# Mutations in a minibinder against ribosomal protein L22

The target was protein L22 of the large (50S) ribosomal subunit, from an archaeon of the TACK group. Its site was mostly helical, with exposed hydrophobic side chains, many basic residues and an adjoining loop.

Target sequence: MRKVLRDLLRRSGLNLGDPKILEELVIETHLTKPQLETLLVEFATASLGLRLSTEKKARLRGVSKGAYSRTKRQAMDNIRKSVYTILLLRFLGIMSDENIASIMEAAKLIAEGRLSDAMLLLRSVTLCDITKR

Starting binder, 75 residues: SISEEDESEEERALRLERENPNPASRLLRSLSREEKRQAFMLYILDGGYELEGDGDDGLYKVFAKYAAKSAAFNQ

All structures and changes in binding described here were predicted, not measured.

1. The first mutant combined D6E and F63L. Binder loop residue D6 had grazed target K3, while F63 in helix 4 had rested on target A46 and S47. With both swapped in, predicted binding ended up much like that of the start, which remained the baseline. E6 had no stable partner and L63 kept only target A46, suggesting that the aromatic ring was dispensable.

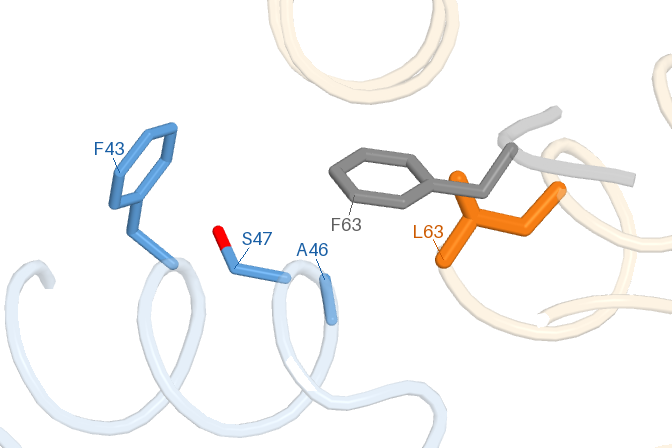
F63L beside target F43, A46 and S47, with the old side chain gray, the new one orange and target residues blue. Here and below, any dashes link polar atoms that lie close in one sampled model; a bond that most other predictions lack is treated as absent in the text.

2. L28I altered a helix 2 residue that lay against target G49. Predicted affinity placed the mutant far above the baseline, and it became the new baseline. I28 still touched target G49, while binder E50 gained a backbone hydrogen bond to target R73. The β-branched side chain may have seated the helix differently, but its own contacts did not explain so large a gain.

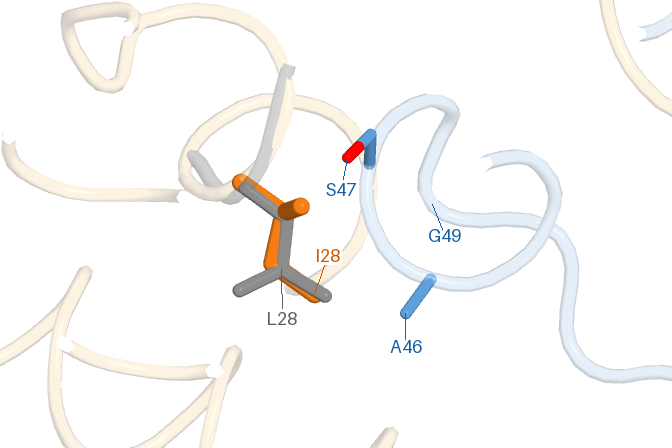
L28I beside target A46, S47 and G49.

3. R33L and Y60H came together. R33 in helix 3 had no lasting contact, and Y60 in helix 4 covered target G49, L50 and R51. The predicted outcome was essentially unchanged affinity, and the baseline stood. L33 reached target F43, while H60 kept target G49 and R51 but lost L50. The added hydrophobic contact apparently brought little.

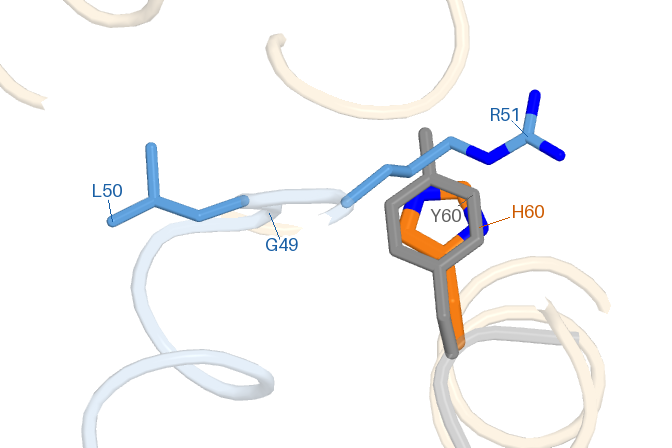
Y60H in the double mutant, beside target G49, L50 and R51.

4. Y60H was then made alone, shrinking the ring that lay across target G49 to R51. It made no real difference to computed binding and was set aside. Histidine again held target G49 and R51, so a smaller ring seemed sufficient on this loop.

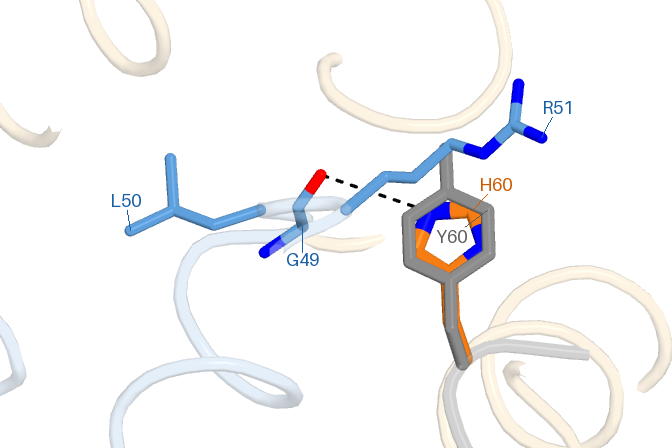
Y60H alone, beside target G49, L50 and R51.

5. S25A was paired with F40N. S25 in helix 2 had hydrogen-bonded to the backbone of target G49, and F40 in helix 3 had nestled against target E42, F43 and M76. With these mutations, predicted affinity fell steeply, and both were dropped. The complex could not be modelled reliably. Losing the serine hydroxyl, the large nonpolar ring or both could have been responsible.

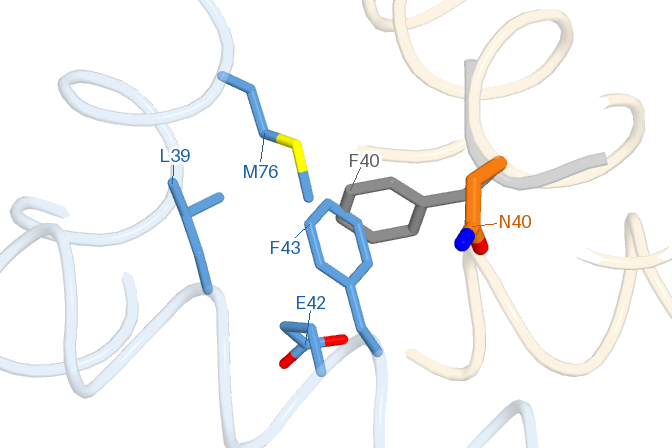
F40N with target L39, E42, F43 and M76.

6. G47D replaced a binder loop glycine that had skimmed target R80. In modelled binding it was a step backward, and glycine stayed. D47 formed a salt bridge with target R73, but binder Y49 lost its contact with that arginine and binder L45 no longer leaned on target R80. The new ion pair may have cost the loop its fit.

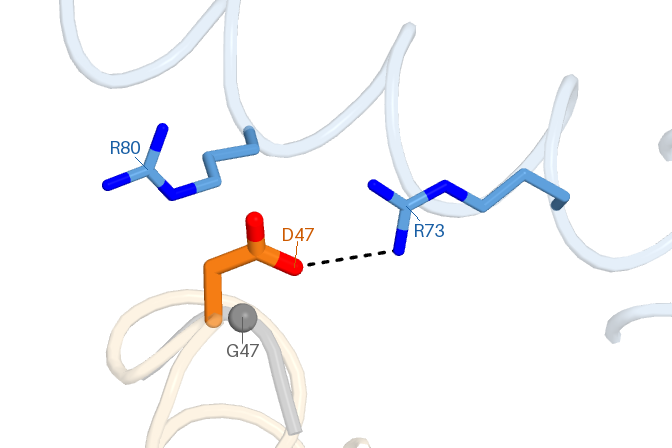
G47D beside target R73 and R80.

7. E52Y and F63M changed a loop glutamate salt-bridged to target K72 and the ring resting on target A46 and S47. The swap gave a weaker predicted binder and was not kept. Y52 found no steady partner, whereas M63 added target F43. Loss of the charge pair was a plausible cause, although neither mutation was tested alone.

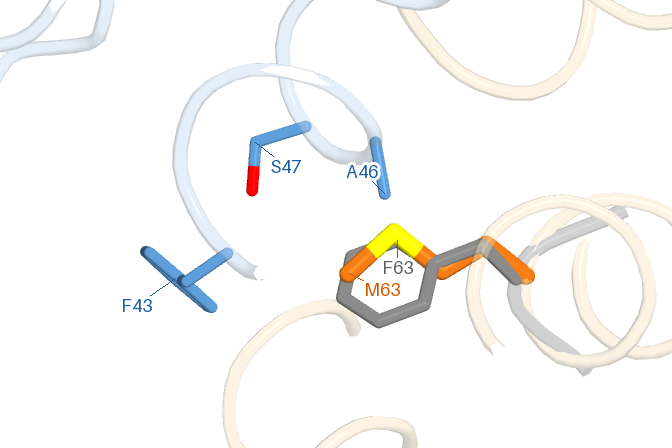
F63M beside target F43, A46 and S47.

8. L45Q accompanied E50D. L45 in helix 3 had touched target R80 and V83, and the backbone of loop residue E50 had hydrogen-bonded to target R73. The prediction put this mutant below the baseline, which was retained. Q45 preserved a backbone hydrogen bond to target R80 but lost the nonpolar contacts, and D50 only brushed target R73. Either loss could have mattered.

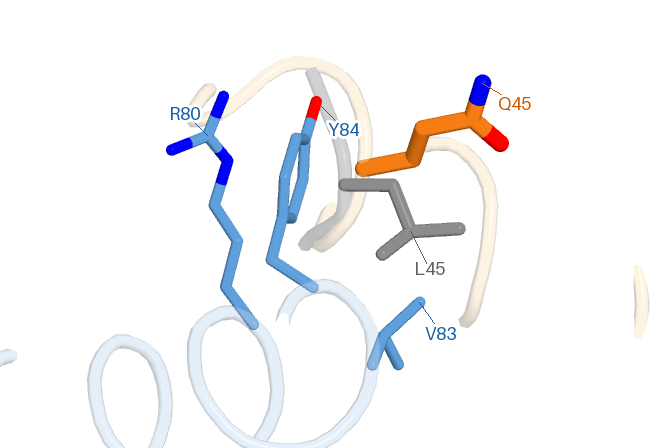
L45Q beside target R80, V83 and Y84.

9. L14I and Y60N altered a helix 1 leucine touching target L52 and the ring over target G49 to R51. A loss of affinity was predicted, and the pair was discarded. I14 moved to target L50, while N60 made only glancing contact with the loop. Since histidine had been tolerated, position 60 may have needed a ring, though L14I could also have contributed.

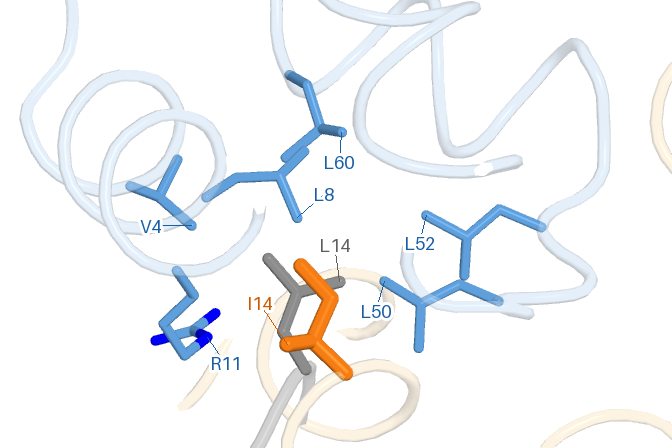
L14I among target L8, L50, L52 and L60.

10. R15N, S25R and D54N were combined. R15 in helix 1 had no stable partner, S25 hydrogen-bonded to target G49, and loop residue D54 contacted target T54 and K65. The trio badly hurt computed binding and was rejected. The binder shifted, R25 lost the hydrogen bond, neither asparagine held the target, and binder I44 left target M76 and R80. Arginine may have been too bulky at position 25, but its effect was not isolated.

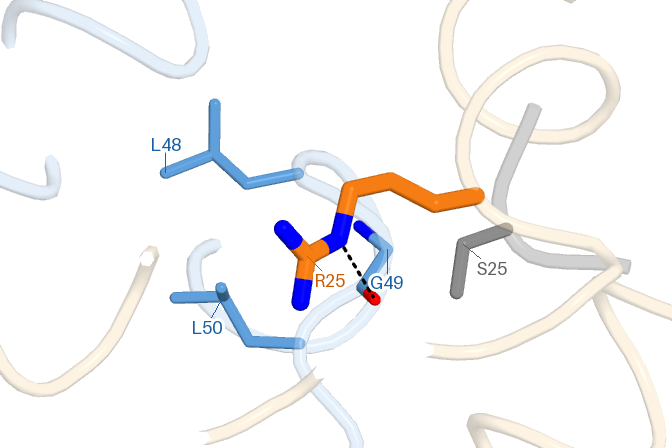
S25R beside target L48, G49 and L50.

11. R33L and Y60H returned with S70V in helix 4. Of the old residues, only Y60 had steadily touched the target, at G49 to R51. With all three mutations, predicted affinity rose, and this became the baseline. L33 and H60 sat as in mutant 3, and binder E17 gained a salt bridge to target R51. Only S70V distinguished the two mutants, yet V70 made no lasting contact, so its effect in this combination was presumably indirect.

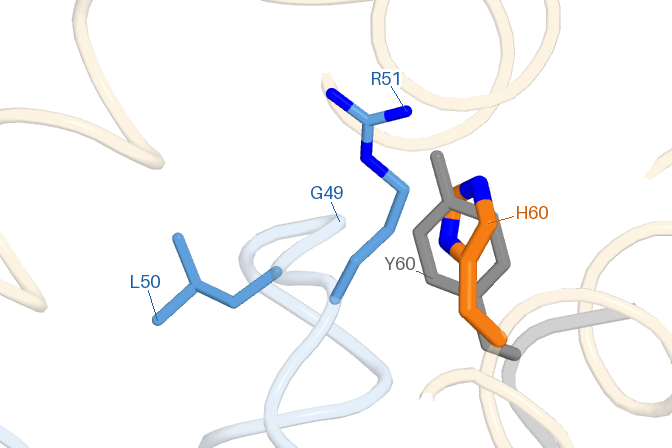
Y60H in the triple mutant, beside target G49, L50 and R51.

12. E10L replaced a helix 1 glutamate lying against target V4. For predicted binding it was neither a gain nor a loss, and glutamate stayed. L10 merely grazed target V4, L8 and L50, probably burying too little surface to profit from its hydrophobicity.

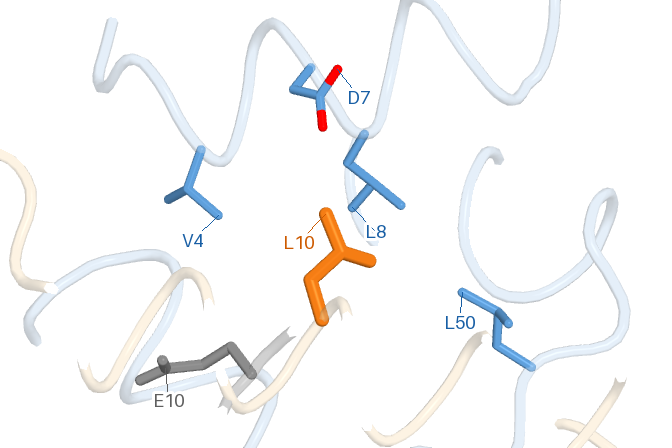
E10L near target V4, D7, L8 and L50, with the old binder laid onto the new pose.

13. K36L removed a helix 3 lysine that lay against target S47 and hydrogen-bonded to its backbone. The exchange left a far weaker binder in the prediction and was not kept. L36 touched target F43 and S47, but its side chain could not donate a hydrogen bond. The extra nonpolar contact seemed a poor substitute.

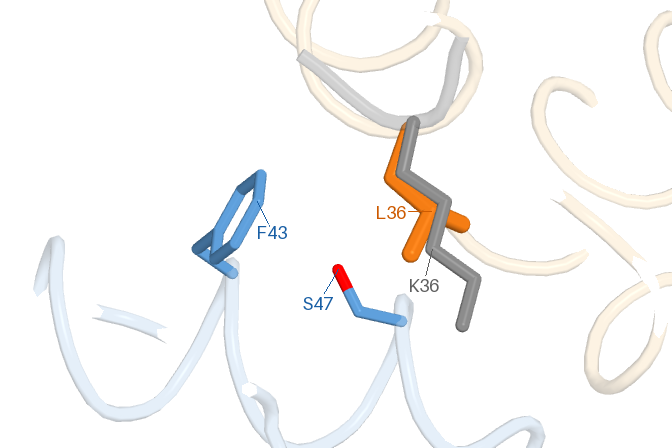
K36L beside target F43 and S47.

14. N22W, Y43I and G47K changed three lightly engaged residues. Loop residues N22 and G47 had brushed target R51 and R80 respectively, and Y43 in helix 3 had skirted target E42, K72 and M76. Computed affinity ranked far below the baseline, which stood. W22 lay on target R51, I43 lost touch, and K47 pressed against target R80. Repulsion between those positive charges was one possible cause, as was losing the flexible glycine, also replaced in mutant 6.

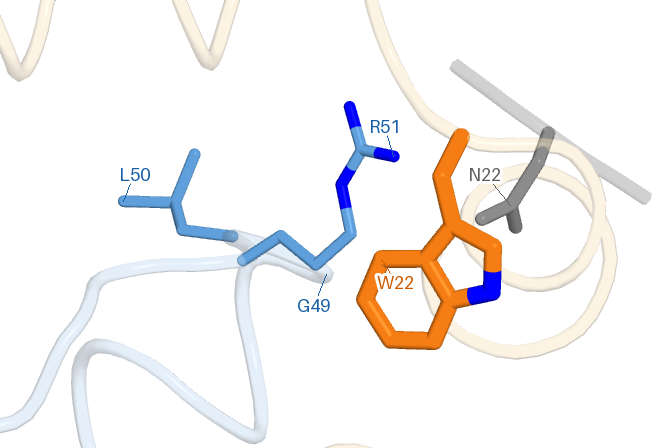
N22W beside target G49, L50 and R51.

15. L14I was next paired with L59A. L14 had touched target L52, and L59 in helix 4 had rested on target E42, T45 and A46. The predicted outcome was a gain of affinity, and both were carried forward. I14 now met target L8, A59 scarcely reached the target, and binder E10 and A13 gained contacts with target R59 and K56 respectively. Helix 1 may have settled more favorably, but neither mutation could be credited alone.

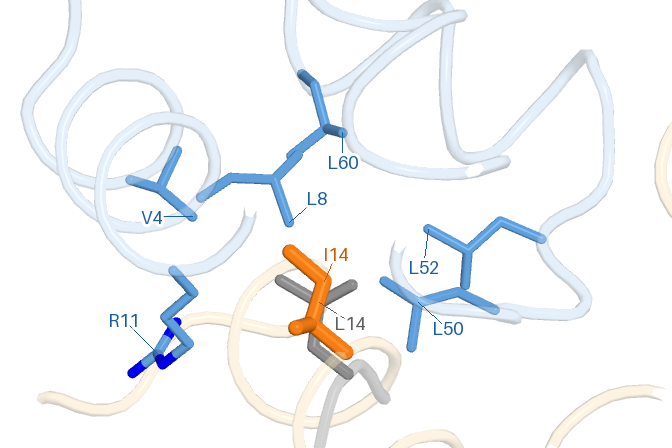
L14I among target V4, L8, R11 and L52.

16. E10F replaced the glutamate that now lay against target R59 and L60. It hurt modelled binding and was dropped. F10 lay on target L8 and L50 instead, and binder E11 lost its salt bridge to target K3. Leucine had been tolerated on an earlier baseline, so the ring's bulk may have mattered more than the lost charge.

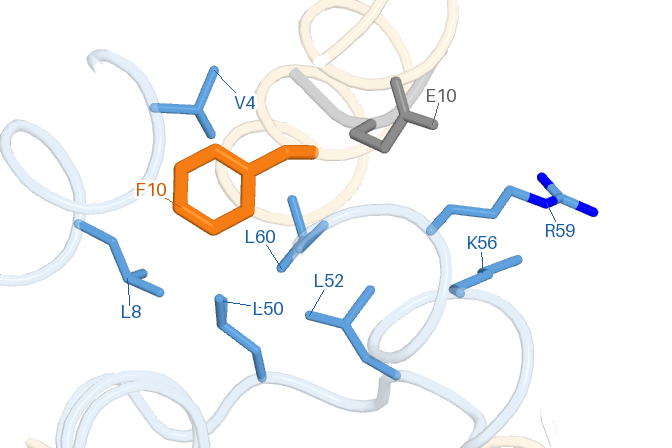
E10F among target L8, L50, R59 and L60.

The best design was mutant 15, carrying L14I, L28I, R33L, L59A, Y60H and S70V. Its interface was modelled with confidence, and its predicted binding was far better than that of the start.

Final sequence: SISEEDESEEERAIRLERENPNPASRLIRSLSLEEKRQAFMLYILDGGYELEGDGDDGAHKVFAKYAAKVAAFNQ

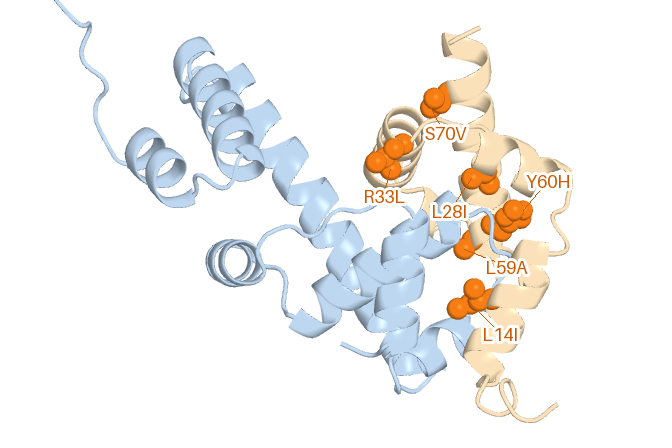
The final complex, with the target pale blue, the binder pale orange and side chains that differ from the start as orange spheres.

The predictions favored a binder with a hydrophobic face on helix 3, where F40, I44 and L45 covered target L39, F43, M76, I79 and V83. Around target S47 to R51, they favored isoleucine at binder position 28 and hydrogen-bond donors to the target backbone, namely lysine at 36 and probably a small serine at 25. Tyrosine or histidine served at binder position 60, and phenylalanine or leucine at 63, while I14 and A59 were favored as a pair. Binder glutamates 11, 17, 50 and 52 complemented target K3, R51, R73 and K72 respectively.

The clearest things to avoid in the binder were leucine at 36, aspartate in place of G47 and phenylalanine at 10. Evidence from combined mutations also argued against polar replacements at 40 and 45, a bulky residue at 25, lysine at 47, and loss of the acid at 52 or the ring at 60.